# Polar, Charged and Aromatic Contacts on an OAA-Family Lectin Domain

## The chemical problem

The target is an OAA-family lectin sugar binding domain-containing protein from Cytophagales. The binder is an 89-residue helical minibinder, altered by mutations tried in sequence.

Target sequence: MRKVTRYTSSQSAQQVFLNQVQGKIYQIEKQLSDGQWVSYGQLIFQANEVTFNSEELSHISYNAQTQMLHMDFGWVSYEGSCCLHFFNQQQVFSGNYKKTGEGITQIRGKVC

Starting binder sequence: MVKEIEKLLKQMEATVAAGAGEKERREVLKLGKQIYSVLEANGNKYKKDAAKVVIKAMKGFDNNEPSKKVLERAAKDMKKVVKKVKADN

Structure prediction before any mutation:
């Protein structure tokens, strides 16, 4: 019977991810209803802050098994969320966002 | 209260004058949120007006309106809010 007493780092999987992306800037594209991709600003990770097209996001949650990052829009109240899959050594992401009262918008990004 | 929001407004105006890049966009939103926080902390009735200015700017960026236009509008609208606060005090 294998021992279960392995030590893991006290650093969470989310903190590991945030360290890997710290200081990176991604160019975001969003998909229009006709399927075309257009520029949509930048995703920026800096000093424990995450901004998405200039809006600071909150409630950051990262699942290392799925490589999915989930974050919320909104300042005074909840205004939506996004879900991003990072891959290729965190150089690229794909995913979507949904803001309150809008449909789901597909997005993708590439490190600058 | 009034002195603090006037200081924040002047910083906002200076930021808009400096440029319309990602740095200026983030700074203007941050300053607008700070004005809201000062008004909220003092129970000032114009806090909702300040919040609307910030929300409108975020929606302008989301809709890909020209950044310079969005930033100038935000500073102009926030100046009106500050004037209303001053008139009540």
């Amino acid at each position: 019977m294998r021992k279960v007493t392995r030590y893991t780092s006290s650093q969470s999987a989310q903190q590991v991810f945030l360290n890997q992306v710290q200081g990176k800037i991604y160019q975001i594209e969003k998909q229009l209803s006709d399927g075309q991709w257009v520029s949509y600003g930048q995703l920026i990770f800096q000093a424990n802050e995450v901004t998405f097209n200039s809006e600071e996001l909150s409630h950051i949650s990262y699942n290392a098994q799925t490589q999915m990052l989930h974050m919320d829009f909104g300042w005074v109240s909840y205004e939506g969320s996004c879900c991003l899959h990072f891959f290729n050594q965190q150089q690229v992401f794909s995913g979507n966002y949904k803001k309150t009262g809008e449909g789901i918008t597909q997005i993708r990004g590439k490190v600058c | 209260m009034v002195k603090e929001i006037e200081k924040l407004l002047k910083q906002m105006e200076a930021t808009v004058a400096a440029g319309a890049g990602e740095k200026e966009r983030r700074e203007v939103l941050k300053l607008g949120k700070q004005i809201y926080s000062v008004l909220e902390a003092n129970g000032n009735k114009y806090k909702k007006d300040a919040a609307k200015v910030v929300i409108k700017a975020m929606k302008g960026f989301d809709n890909n309106e020209p950044s310079k236009k969005v930033l100038e509008r935000a500073a102009k609208d926030m100046k009106k809010v500050v004037k209303k606060v001053k008139a009540d005090n």

The chosen site on the target poses a mixed problem. Strand residues supply lysines (K30, K99), tyrosines (Y40, Y97) and acids (E49, E79), while the loops add N53, S54, more acids (E55, E56, E102) and the broad aromatic surface of W75. A binder therefore has to satisfy charges of both signs and cover exposed aromatic rings, all on one small face.

All structures and effects described here are computed by a prediction model, not measured, and real binding may differ. Each trial is compared with the baseline, the best design so far. For the starting design, the model finds no placement on the target that it holds with confidence.

## Helices 2 and 3 and the loop after them

Trial 1 combines four mutations in the binder: R26H and L29S on helix 2, V54Y on helix 3, and N64M in the loop after helix 3. The set underperforms the baseline in silico, so the baseline stays. Neither design has a dependable placement, so there are no contacts to explain the loss, and the four changes cannot be separated.

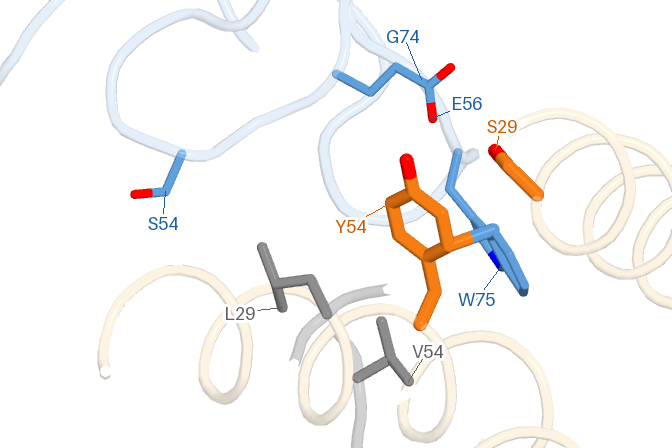
Close-up of V54Y and L29S in the binder, with the old side chains in gray, the new ones in orange and target residues S54, E56, G74 and W75 in blue. Only one of the repeated predictions is pictured each time, with dashes for its possible hydrogen bonds; the discussion ignores those that don't recur across predictions.

Trial 2 makes the single mutation D62E, near the end of helix 3. It is computed to be unfavorable and is not kept. Glutamate preserves the negative charge but is one carbon longer, so the length of the side chain may matter here. Without a trusted pose before or after, that remains a guess.

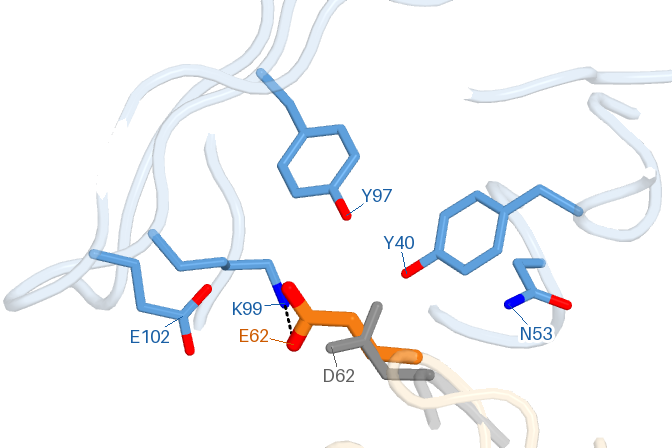
Close-up of D62E, with target residues Y40, N53, Y97, K99 and E102.

Trial 3 tests R25K on helix 2. Predicted binding is reduced, and the baseline is unchanged. Both side chains are positively charged, but lysine has fewer groups for hydrogen bonding than arginine, which may be the drawback. Again, no reliable contacts exist to test the idea.

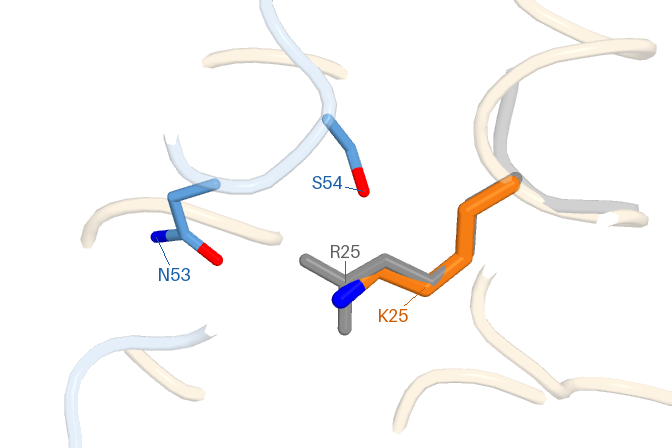
Close-up of R25K, with target residues N53 and S54.

Trial 4 returns to the loop with N64L alone. This mutation outperforms the baseline in silico and is carried forward. The model now places the binder with enough confidence to read its contacts, and L64 lies against K30 and Y40 of the target. A plausible reason is that leucine's nonpolar side chain can cover the tyrosine ring and the aliphatic part of the lysine, which a polar asparagine does less well.

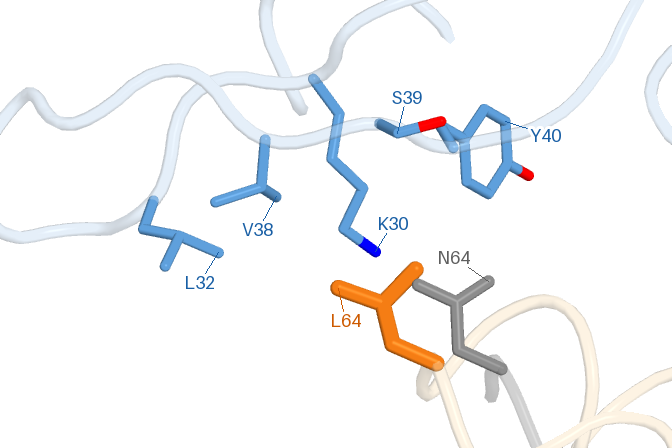
Close-up of N64L, with target residues K30, L32, V38, S39 and Y40.

## Around W75 and the charged edge

Trial 5 puts a proline into helix 3 with A51P. The mutation is predicted to diminish binding by a large margin, and the baseline stays. In the baseline, A51 rests against the target's W75; in the variant, the confident placement is gone. Proline disrupts helices, so the likely damage is to the helix itself rather than to one contact.

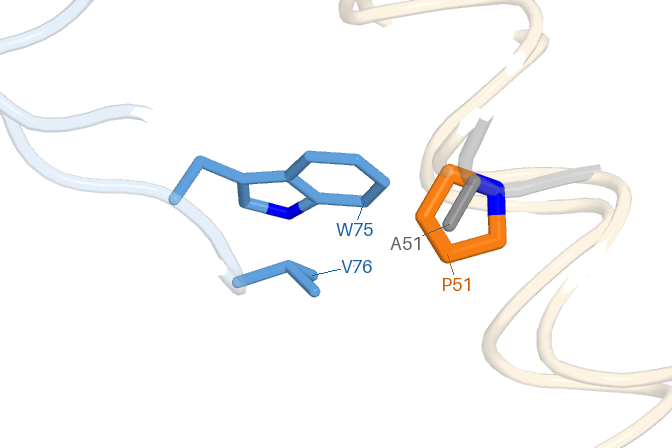
Close-up of A51P, the variant laid onto the earlier design's pose, with target residues W75 and V76.

Trial 6 changes R25K and Y36K on helix 2 together with K59Q and D62L on helix 3. The combination falls far below the baseline in silico and is dropped. Before the change, R25 hydrogen-bonds to N53 and S54, Y36 covers W75 and V76, and K59 touches Y78. D62 does the most: it forms a salt bridge with K99 and hydrogen bonds to Y40, N53 and Y78, and its backbone bonds to K30, although the like charge of E55 is close by. None of these contacts can be read with confidence afterwards. Losing an acid that pairs with a lysine probably hurts, but the set does not show which mutation matters most.

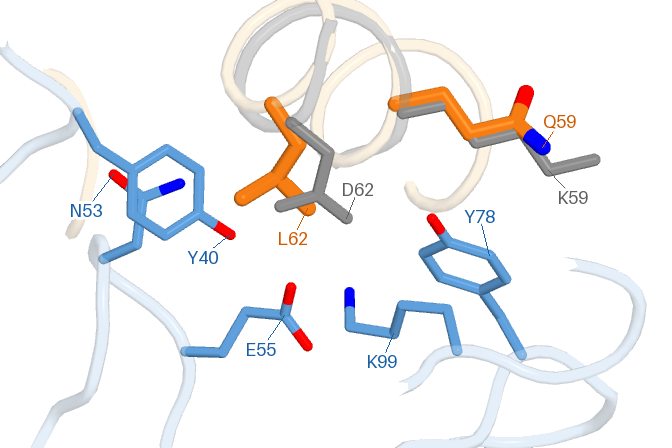
Close-up of D62L and K59Q, the variant laid onto the earlier design's pose, with target residues Y40, N53, E55, Y78 and K99.

Trial 7 tests K33Y on helix 2, an aromatic residue offered to an aromatic partner. It is computed to be strongly unfavorable, and the baseline holds. K33 already lies along W75, and with tyrosine the model loses its confident pose. A rigid ring may fit this spot less easily than lysine's flexible chain, though the contacts alone do not prove it.

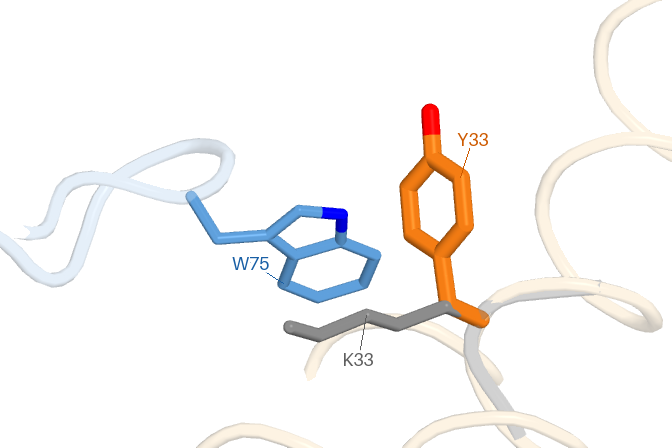
Close-up of K33Y, the variant laid onto the earlier design's pose, with target residue W75.

## Helix 2 beside T51 and S54

Trial 8 replaces arginine with tyrosine at position 26, on helix 2. R26Y greatly underperforms the baseline in silico, so arginine remains. R26 sits against T51 and S54 of the target, and no steady contact survives the change. The bulky, rigid ring may be hard to accommodate beside these two small residues.

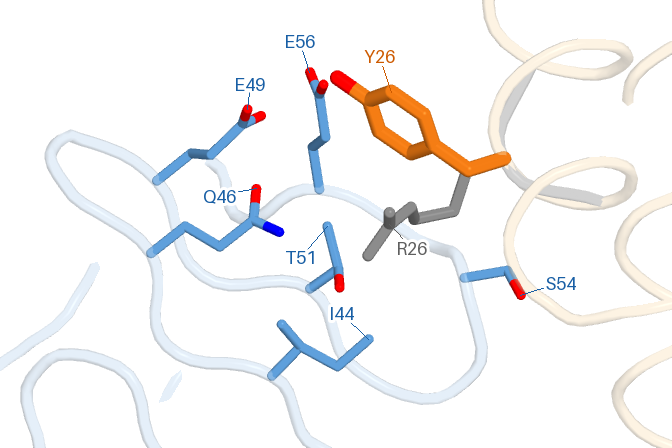
Close-up of R26Y, the variant laid onto the earlier design's pose, with target residues I44, Q46, E49, T51, S54 and E56.

Trial 9 tries R26I at the same position. This mutation is predicted to boost binding and joins the baseline. I26 keeps the contacts with T51 and S54, while nearby K30 of the binder gains salt bridges with the target's E49 and E56. Arginine's charge had no partner among its listed contacts, so a compact nonpolar side chain may simply suit the spot better.

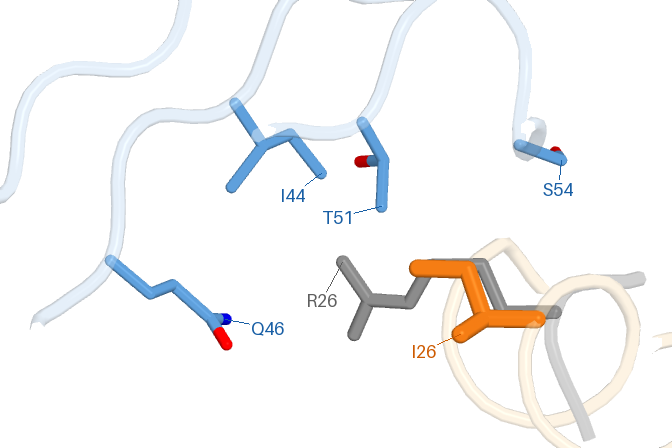
Close-up of R26I, with target residues I44, Q46, T51 and S54.

## Across both helices and the loop

Trial 10 combines K30R and Y36A on helix 2, A51P on helix 3 and L64T in the loop. Predicted binding is sharply reduced, and the baseline stays. The starting contacts are K30 with E49 and E56, Y36 with W75 and V76, A51 with W75, and L64 with K30 and Y40 of the target; none remains readable. A51P alone already caused a large predicted loss in trial 5, so the proline may be enough to explain this one. The other three mutations cannot be judged here.

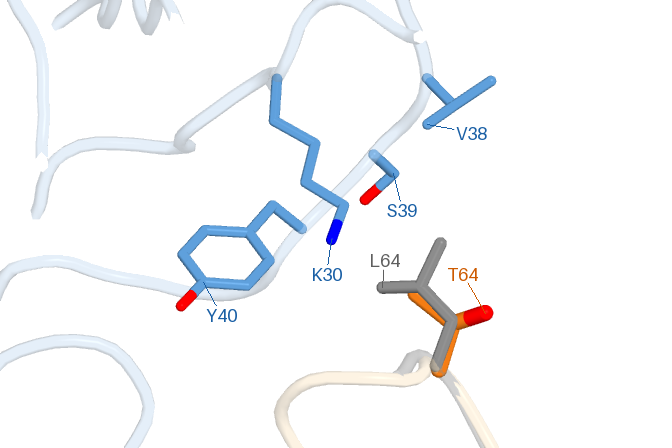
Close-up of L64T, the variant laid onto the earlier design's pose, with target residues K30, V38, S39 and Y40.

Trial 11 introduces Q11K on helix 1 and A51E, I55K and M58N on helix 3. The group is computed to be highly unfavorable and is rejected. Q11 has no steady contact with the target, but A51 touches W75, I55 covers W75 and Y78, and M58 reaches E55, W75 and Y78. Putting charged or polar groups where nonpolar ones meet aromatic rings is a likely cause, shared among mutations that the trial does not separate.

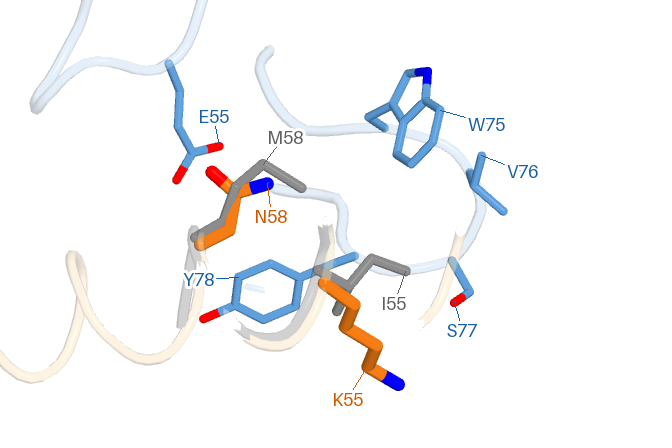
Close-up of I55K and M58N, the variant laid onto the earlier design's pose, with target residues E55, W75, V76, S77 and Y78.

Trial 12 makes the small change A51S. Predicted binding is essentially unchanged, and alanine is retained. Serine keeps the contact with W75, which fits its being only slightly larger than alanine.

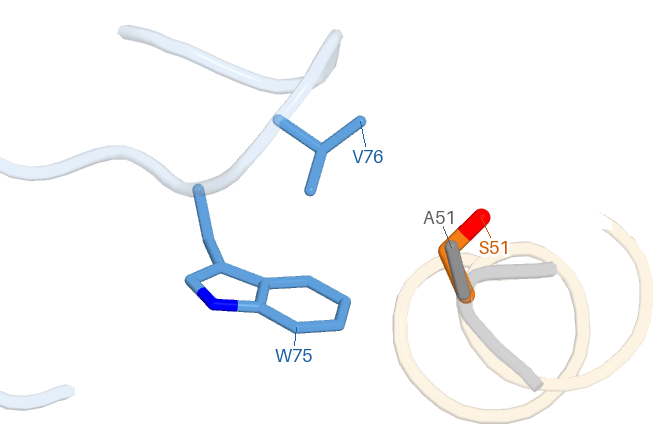
Close-up of A51S, with target residues W75 and V76.

Trial 13 pairs I26Y on helix 2 with K59E on helix 3. Together they are predicted to diminish binding severely, and neither is kept. I26 loses its readable contacts with T51 and S54, and K59 its contact with Y78. Tyrosine at position 26 also did badly alone in trial 8, so its bulk may contribute again; the effect of reversing the charge at position 59 stays unresolved.

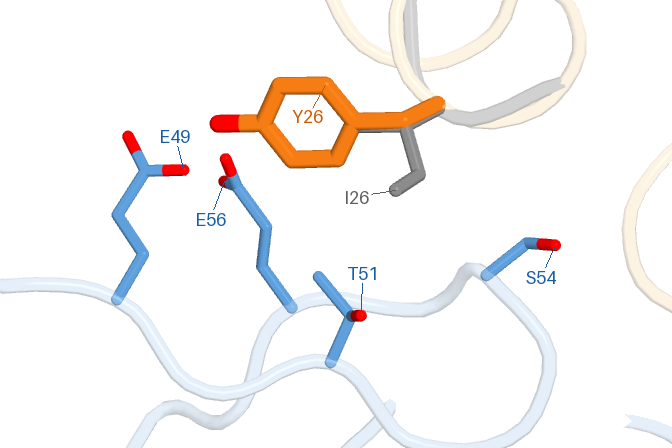
Close-up of I26Y, the variant laid onto the earlier design's pose, with target residues E49, T51, S54 and E56.

## Helix 3 over W75 and its neighbors

Trial 14 combines A50V and I55M, both on helix 3. The pair outperforms the baseline in silico, and both mutations are carried forward. Position 50 has no steady target contact before or after. At position 55, methionine keeps W75 and Y78 and adds S77, while A51 gains V76. There are costs: E22 loses I44, K30 loses its salt bridge with E56, and K59 loses Y78. Methionine's longer, flexible chain may explain the wider reach, but the share owed to each mutation is unknown.

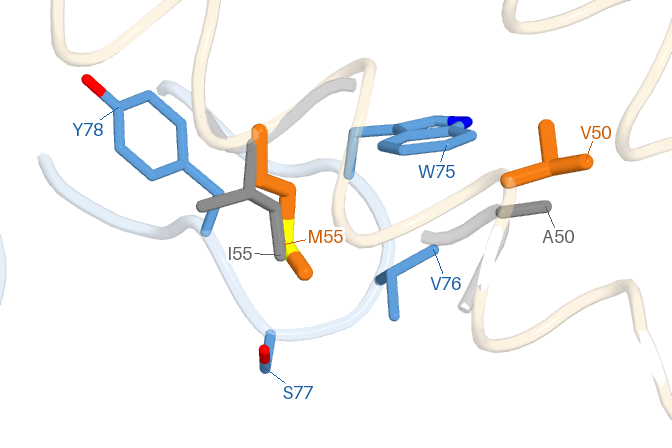
Close-up of I55M and A50V, with target residues W75, V76, S77 and Y78.

Trial 15 repeats A51S on this new baseline. This time the mutation underperforms in silico, and alanine stays. S51 keeps W75 but loses V76, M55 loses W75 and Y78, and M58 loses Y78, against one gain, E22 with S54. Serine's polar hydroxyl may sit less well in the tighter nonpolar packing now around it, whereas the earlier baseline tolerated it.

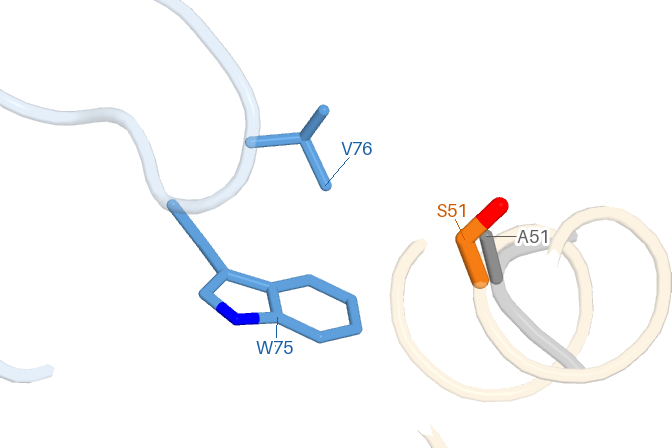
Close-up of A51S, with target residues W75 and V76.

## The lysine pair and the N53–S54 loop

Trial 16 isolates D62L on helix 3. The loss in predicted binding is large, and aspartate remains. D62 forms salt bridges with K30 and K99 of the target, hydrogen-bonds to Y40 and Y97, and also bonds to K30 through its backbone. E102 nearby carries the same charge, a cost the design appears to bear. Leucine cannot replace the charge or the side-chain hydrogen bonds, which probably explains the result.

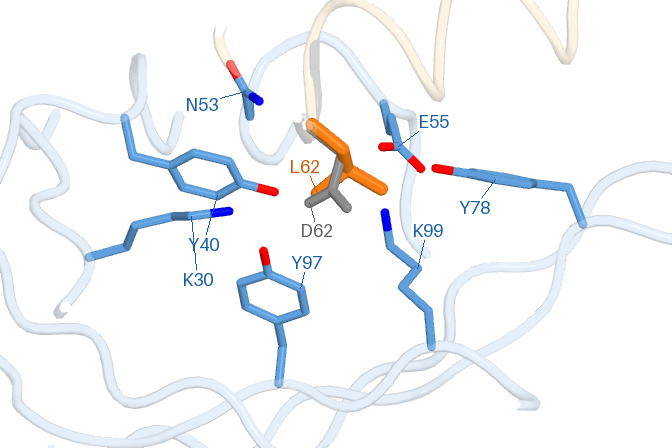
Close-up of D62L, the variant laid onto the earlier design's pose, with target residues K30, Y40, N53, E55, Y78, Y97 and K99.

Trial 17 changes two neighbors on helix 2, E22L and R25W. The pair is computed to be very unfavorable and is discarded. E22 lies against Q42 and hydrogen-bonds to both the backbone and side chain of S54, while R25 hydrogen-bonds to N53 and S54. Both replacements give up charged, hydrogen-bonding groups at a polar loop, a likely reason for the loss, though the trial does not divide the blame.

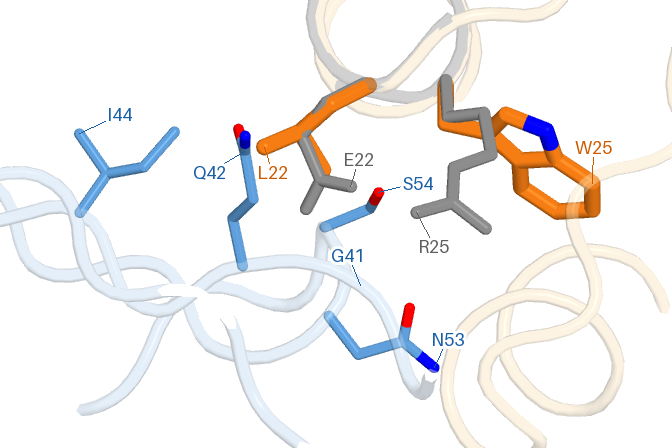
Close-up of E22L and R25W, the variant laid onto the earlier design's pose, with target residues G41, Q42, I44, N53 and S54.

## Helix 3 at E55, with changes away from the target

Trial 18 joins V16A on helix 1, G21R in the loop before helix 2, M58I on helix 3 and K68R on helix 4. Predicted binding is improved, and all four mutations enter the baseline. Only position 58 has steady target contacts: isoleucine keeps E55 but gives up Y78. Elsewhere, M55 gains E79 and loses Y78, A51 loses V76, and D62 no longer lies against Y97. These contacts do not explain the gain, and no single mutation can be credited.

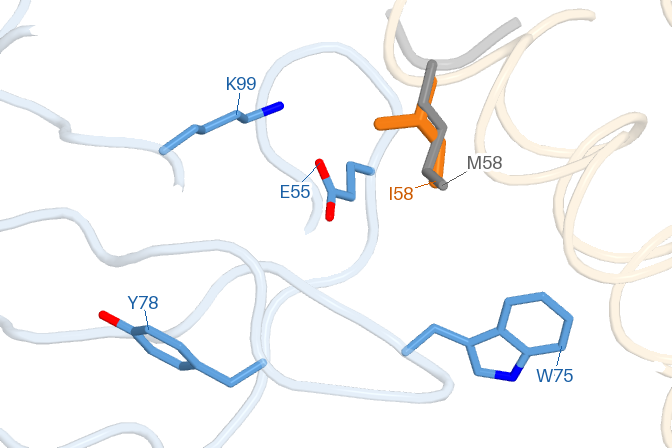
Close-up of M58I, with target residues E55, W75, Y78 and K99.

## The best design and what the target wants

The design from trial 18 is the overall best. It ranks far above the start in silico, and its interface is modelled with confidence.

Final binder sequence: MVKEIEKLLKQMEATAAAGAREKERIEVLKLGKQIYSVLEANGNKYKKDVAKVVMKAIKGFDNLEPSRKVLERAAKDMKKVVKKVKADN

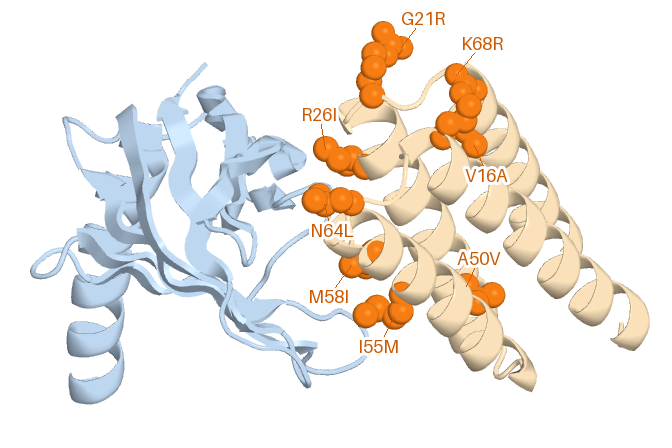
The whole final complex, with the target in pale blue, the binder in pale orange and the side chains that differ from the start as orange spheres.

The predictions favor a binder that divides its chemistry by region. At the N53–S54 loop, they favor hydrogen-bonding side chains: E22 and R25 fill this role, and replacing both with nonpolar residues is costly. Beside T51 and S54, position 26 favors compact isoleucine over arginine, and tyrosine fares badly.

Position 62 is the clearest charged site. Aspartate meets K99, Y40 and Y97, and leucine alone brings a large predicted loss; glutamate also ranks lower, though from a start without a confident pose. K30 and K59 of the binder pair with E49 and E102 in the final model, so positive charge looks sensible there, but no trial tests either position alone.

Over W75, position 51 favors a small residue. Alanine is the safest choice, serine ranges from neutral to unfavorable, and proline is best avoided. Lysine outranks tyrosine at position 33, a reminder that aromatic partners do not always call for an aromatic side chain. Y36 also covers W75, though its replacements were tested only in groups. Methionine at position 55 and isoleucine at position 58 appear in improved combinations, so support for them is real but shared. In the loop, leucine at position 64, against K30 and Y40, is favored over asparagine on its own evidence.